# Mutations in a minibinder against Ligilactobacillus thioredoxin

Target, Ligilactobacillus thioredoxin: MAVNLTAKNFETETQDGLVMVDFWADWCQPCKMLNPILEQLEDEFGNQIKFAKVDVEKQMELAEKFGIQNIPAQILFIDGQAKEKVTGYKPKAQFEKYLTKKIADYQAED

Starting binder: DEYPMDFDEEEEIVYRAMRAAKRLLDAALASPDGDEEFIALLRRLLQYLFRYLMARNKKKFKDVREYEIQ

All structures and binding effects described here, however plausible, were computed rather than measured.

## F61R+E66S

In the starting binder, the first incumbent, Phe61 lay against target Lys65 and Phe66, while Glu66 touched target Lys85 and hydrogen-bonded to Thr87. When F61R+E66S was introduced, predicted binding went down. Arg61 met target Gly67 instead, and Ser66 only grazed Lys85. Loss of the Thr87 bonds may have contributed.

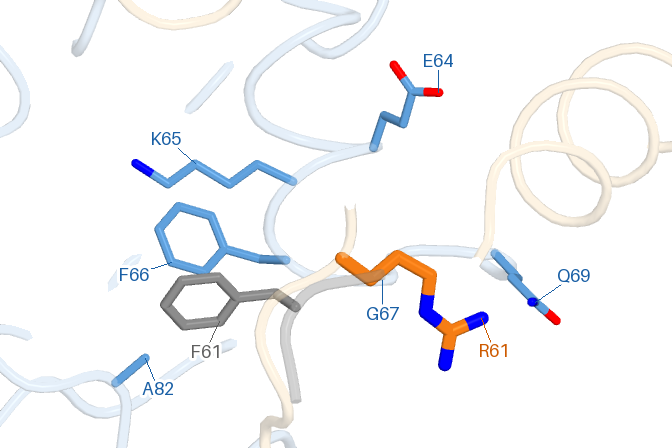
F61R near target Lys65, Phe66 and Gly67, with the old side chain gray, the new one orange and target residues blue. Only one of the repeated predictions is pictured each time, with dashes for its possible hydrogen bonds; the discussion ignores those that don't recur across predictions.

## Q47F+F50M+R51H

Binder Gln47 and Phe50 both touched target Trp27; Gln47 also hydrogen-bonded to the target's Ile71 backbone, and Arg51 to its Asn70. Here Q47F+F50M+R51H was examined, and predicted binding was greatly diminished. No reliable complex emerged, so the cause remained uncertain, although a phenylalanine side chain could not have kept the Ile71 bond.

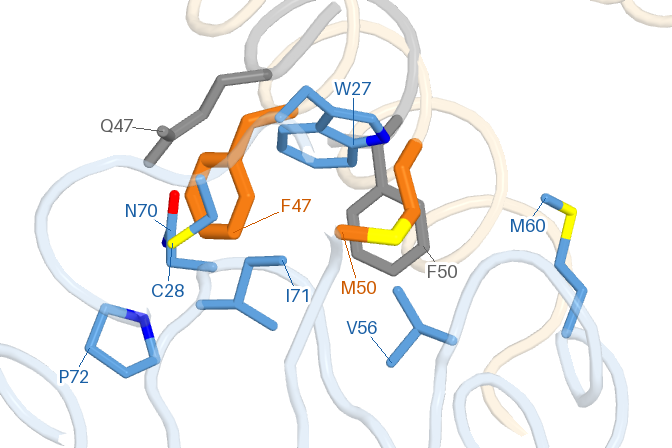
F50M and Q47F superimposed on the incumbent's pose, near target Trp27, Val56 and Ile71.

## R51D+F61M+Y67F

Binder Arg51 contacted target Asn70, Phe61 met target Lys65 and Phe66, and Tyr67 lay against target Glu84, Tyr98 and Lys102. R51D+F61M+Y67F was predicted to leave binding about as tight, and was not retained. Asp51 hydrogen-bonded to the Asn70 backbone, while Met61 and Phe67 kept some earlier contacts. Gains and losses elsewhere may have balanced.

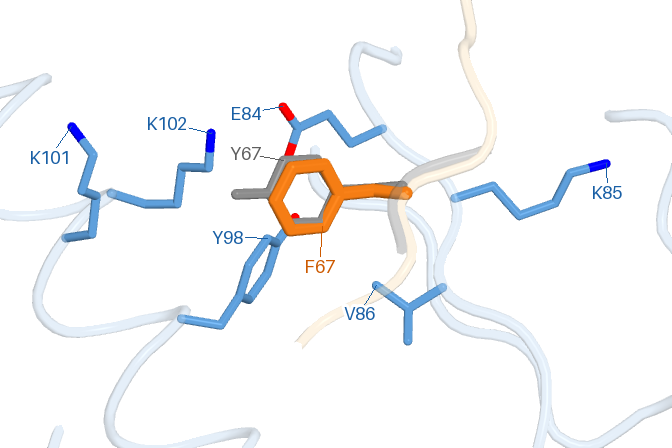
Y67F near target Glu84, Tyr98 and Lys102.

## F50L+Y67F+Q70R

Binder Phe50 rested on target Trp27, Val56 and Gln69; Tyr67 touched target Tyr98 and Lys102, and terminal Gln70 grazed target Gln94 and Lys97. With F50L+Y67F+Q70R, modelled binding fell. Leu50 still reached Trp27 and Val56, but binder Met54 lost target Met60. Because Y67F had appeared in a neutral variant and Arg70 remained peripheral, removal of the ring at position 50 seemed the likeliest cause.

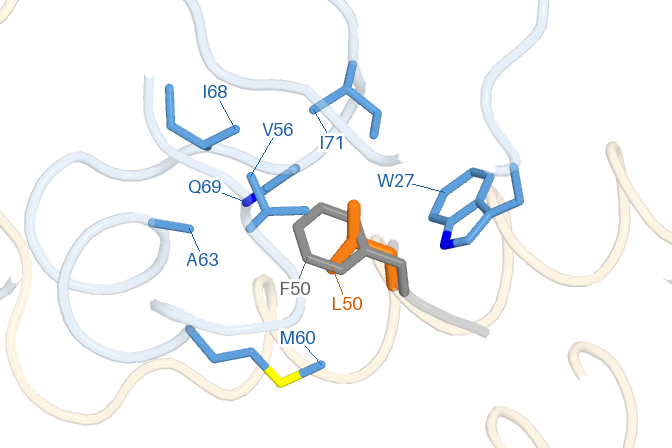
F50L near target Trp27, Val56 and Ile71.

## K22S+Q47E+F61Y

Binder Lys22, in helix 1, touched target Trp27 and Glu57; Gln47 bonded to the target's Ile71 backbone, and Phe61 met its Lys65 and Phe66. On examination, K22S+Q47E+F61Y diminished computed binding. Ser22 hydrogen-bonded to Glu57 and Tyr61 kept the same partners, but Glu47 lost the backbone bond. That loss, or the shorter reach of serine, may have been responsible.

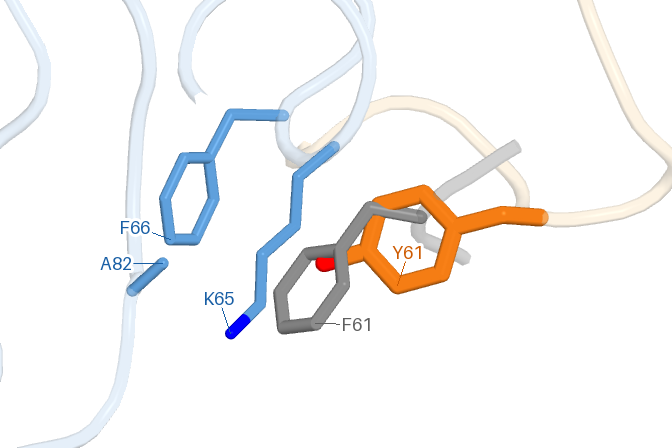
F61Y near target Lys65, Phe66 and Ala82.

## K22R+N57I

Binder Lys22 lay against target Trp27 and Glu57, and Asn57, in helix 2, against target Glu64. K22R+N57I was predicted to leave the binder more tightly bound, and this variant became the incumbent. Arg22 formed salt bridges with target Asp26 and Glu57, Ile57 stayed on Glu64, and binder Leu53 gained target Met60. Arginine's broad guanidinium group plausibly suited the paired acids, although neither mutation was tested alone.

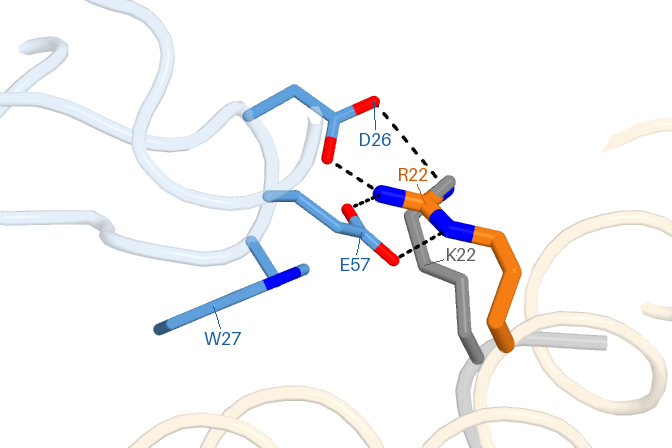
K22R near target Asp26, Trp27 and Glu57.

## R51N+E66D

Binder Arg51 touched target Gln69 and hydrogen-bonded to Asn70, while Glu66 now formed a salt bridge with target Lys85. When R51N+E66D was made, predicted binding stayed about level, and the incumbent stood. The shorter side chains preserved both polar interactions, perhaps explaining the tolerance, though binder Gln47 lost its bond to target Ile71.

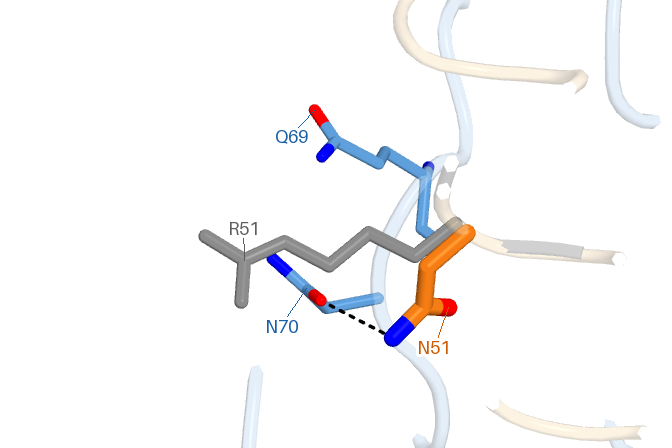
R51N near target Gln69 and Asn70.

## F61W+R65L

Binder Phe61 now lacked a consistent partner, whereas Arg65 formed a salt bridge with target Glu84 and a backbone hydrogen bond with Lys85. Here F61W+R65L was tested, and modelled binding was reduced. Trp61 reached target Gly67, and Leu65 made backbone bonds to target Lys83 and Lys85. These apparently did not compensate for the lost charge pair.

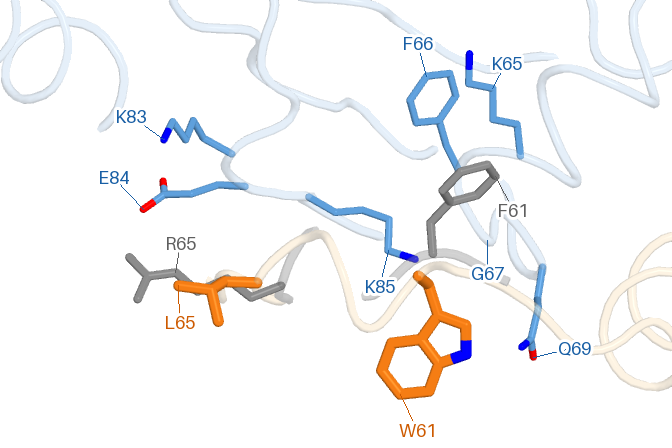
R65L and F61W near target Gly67, Lys83, Glu84 and Lys85.

## F61R+I69T

Binder Phe61 had no persistent contact, while Ile69 nestled against target Val86, Gln94, Phe95 and Tyr98. By prediction, F61R+I69T left binding tighter, and both mutations were carried forward. Arg61 formed a salt bridge with target Glu64 and hydrogen-bonded to its backbone. Thr69 disengaged, and binder Val64 and Arg65 also lost contacts. The Glu64 pairing may have outweighed these losses; it had not formed in F61R+E66S, suggesting that arginine's value depended on context.

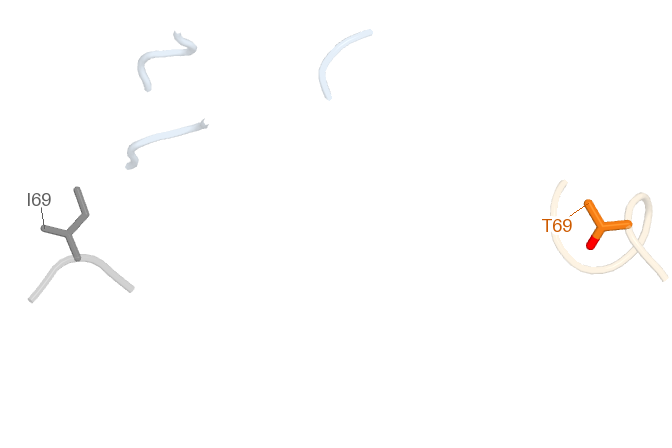
I69T, with the old binder superimposed on the new pose and no target residue close enough to draw.

## L25F+R51F

Binder Leu25 grazed target Trp27, and Arg51 hydrogen-bonded to target Asn70. With L25F+R51F, computed binding held roughly steady, and the incumbent was kept. Both rings touched Trp27, and Phe51 also lay along the target loop from Ile68 to Ile71. The added packing may have been offset by the loss of hydrogen bonds from binder positions 47 and 51.

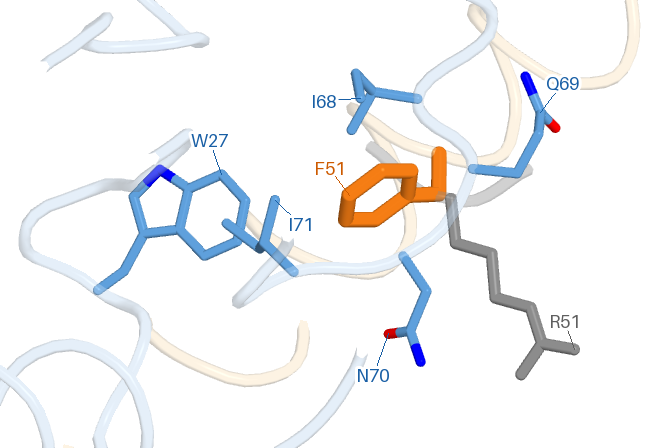
R51F near target Trp27, Gln69, Asn70 and Ile71.

## M5F+R22M+K58P

Binder Met5, in the N-terminal loop, touched target Met60, Glu61 and Glu64; Arg22 bridged target Asp26 and Glu57, and Lys58 sat near target Lys85. When examined, M5F+R22M+K58P sharply diminished predicted binding. The binder could not be placed reliably. Methionine could not have maintained the salt bridges, and proline may have disrupted helix 2.

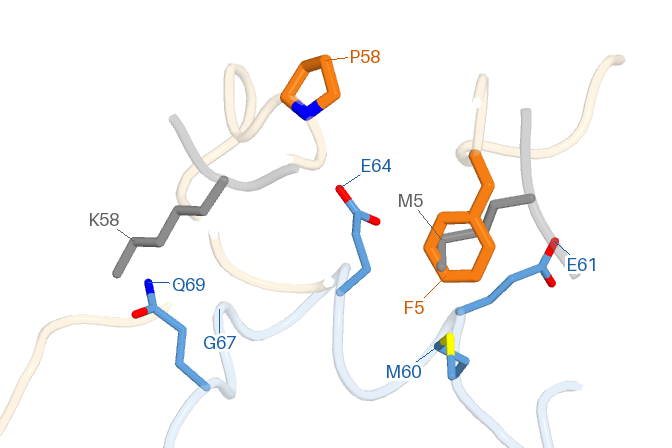
M5F and K58P superimposed on the incumbent's pose, near target Met60, Glu64 and Gln69.

## L25A+F50I

Binder Leu25 brushed target Trp27, while Phe50 sat among target Trp27, Val56, Met60 and Gln69. L25A+F50I was predicted to leave the binder far less tightly bound. No dependable structure resulted. Both mutations shrank side chains near Trp27, and β-branched isoleucine probably could not cover the surface that the ring had spanned.

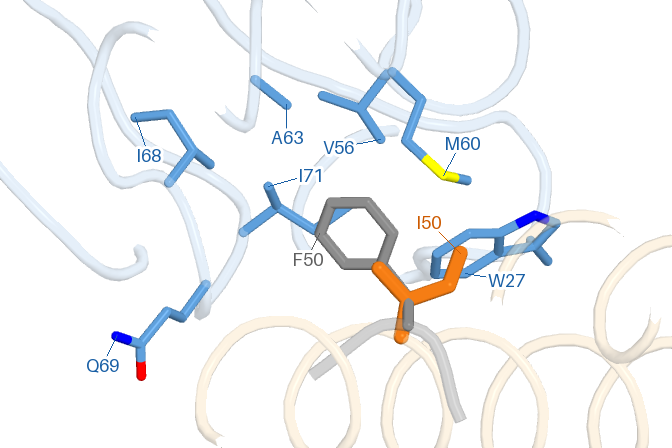
F50I superimposed on the incumbent's pose, near target Trp27, Val56 and Met60.

## L25D+L46Y

Binder Leu46, in helix 2, rested on target Trp27, which Leu25 only skimmed. When L25D+L46Y was introduced, modelled binding dropped steeply. The binding mode was unresolved, but a carboxylate beside this hydrophobic contact, or crowding by tyrosine, could have been unfavorable.

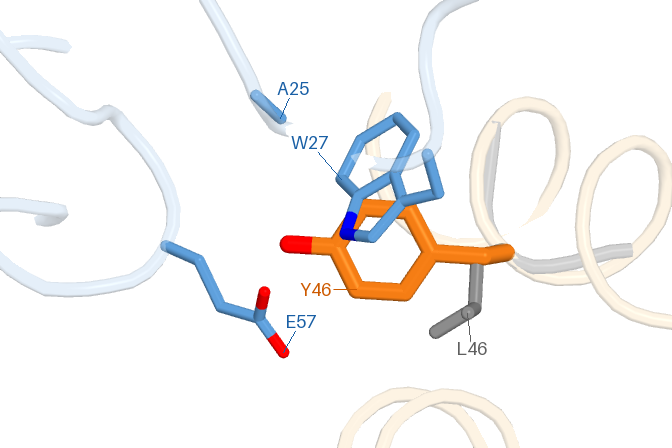
L46Y superimposed on the incumbent's pose, near target Ala25, Trp27 and Glu57.

## L46A+M54Y

Binder Leu46 touched target Trp27, and Met54 lay among target Met60, Ala63, Glu64, Ile68 and Gln69. Here L46A+M54Y was assessed, and predicted binding was severely weakened. New contacts could not be assigned with confidence. Alanine may have left a gap beside Trp27, and rigid tyrosine may have fitted poorly where flexible methionine had been.

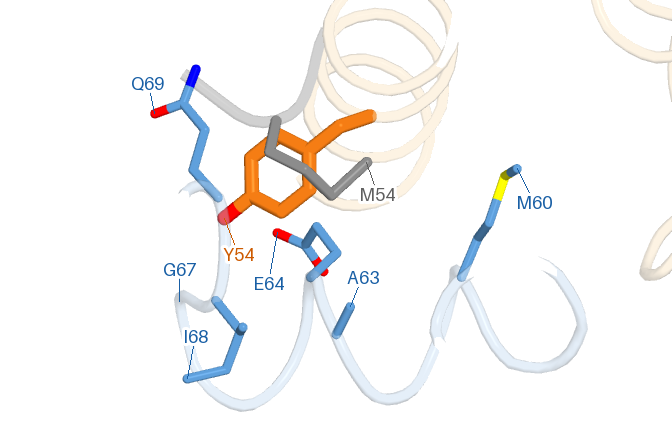
M54Y near target Met60, Ala63, Glu64 and Ile68.

## F7Y+R22I+I57L

Binder Phe7 grazed target Met60, Arg22 paired with target Asp26 and Glu57, and Ile57 touched target Glu64. F7Y+R22I+I57L left the binder less tightly bound in the prediction. Tyr7 and Leu57 kept the same partners, whereas Ile22 lay against target Trp27 and Glu57 without salt bridges. The missing positive charge was the most plausible cause.

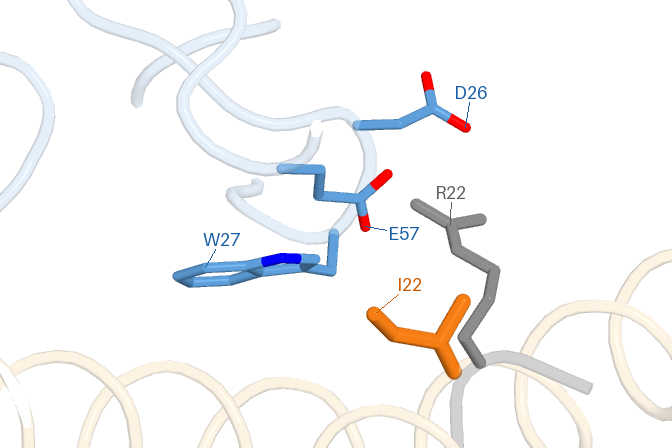
R22I near target Asp26, Trp27 and Glu57.

## M5H+F50I

Binder Met5 and Phe50 both contacted target Met60, with Phe50 extending to target Trp27 and Val56. With M5H+F50I, computed binding fell sharply. No trustworthy complex was obtained. The resemblance to L25A+F50I pointed to the shared loss of phenylalanine, although the more polar His5 may have contributed.

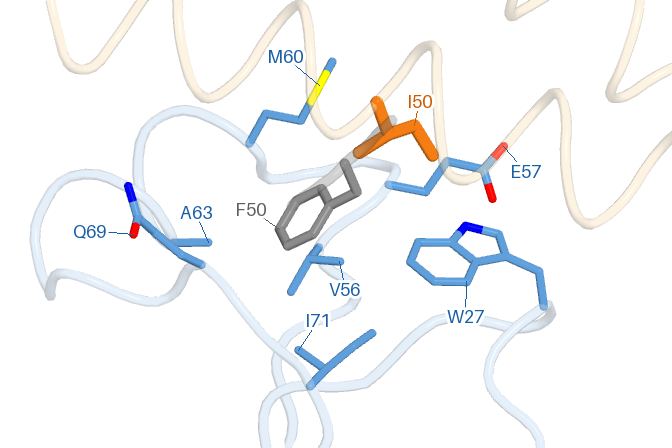
F50I near target Trp27, Val56, Met60 and Ile71.

## R51S+A55T+K58A

Binder Arg51 hydrogen-bonded to target Asn70, Ala55 scarcely reached target Gln69, and Lys58 lay near the like-charged target Lys85. Here R51S+A55T+K58A was examined; predicted binding was enhanced, and the variant became the incumbent. Ser51 hydrogen-bonded to Asn70 and the Gln69 backbone, Thr55 also bonded to Gln69, and Ala58 rested against it. Small side chains probably complemented this loop, and removing lysine may have eased repulsion, but the contributions were not separated.

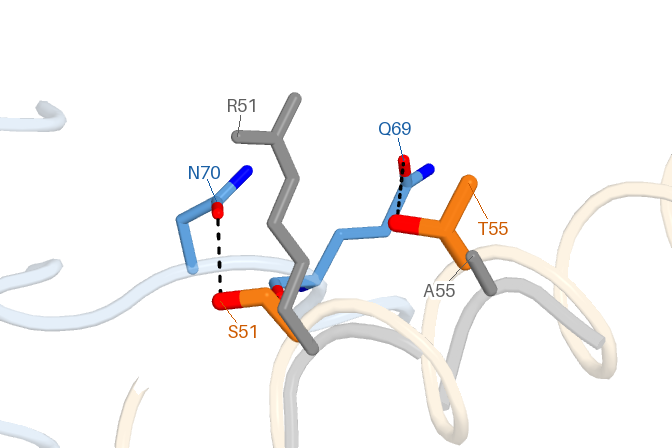
R51S and A55T near target Gln69 and Asn70.

## K22R+R51S+A55T+N57I+K58A+F61R+I69T

The best design overall combined these mutations and was predicted, with a confidently modelled interface, to bind far better than the starting binder.

Final binder: DEYPMDFDEEEEIVYRAMRAARRLLDAALASPDGDEEFIALLRRLLQYLFSYLMTRIAKKRKDVREYETQ

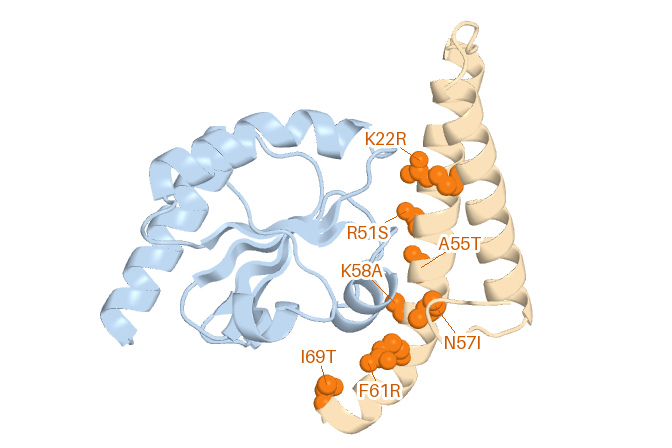
The final complex, with the target pale blue, the binder pale orange and side chains that differ from the start as orange spheres.

The predictions favored a hydrophobic center on binder helix 2: leucine at 46 against target Trp27, phenylalanine at 50 spanning target Trp27, Val56 and Met60, and methionine at 54 beside target Met60 and Ala63. Binder Pro4, Met5, Tyr15, Met18 and Leu53 also gathered around target Met60, and Gln47 bonded to the target's Ile71 backbone.

Around this center, they favored arginine at 22 for target Asp26 and Glu57, isoleucine at 57 and arginine at 61 for target Glu64, and small hydroxyl-bearing residues at 51 and 55, with alanine at 58, along target Gln69 and Asn70. Position 51 tolerated varied chemistry, and the binder's C-terminal contacts were absent from the final interface.

Because mutations always came in groups, individual preferences remained inferences. With that caveat, the predictions argued against replacing binder Phe50 with an aliphatic residue, resizing Leu46, removing the charge at 22 and, less certainly, placing rings at 5 or 54, an acid at 25 or proline within helix 2.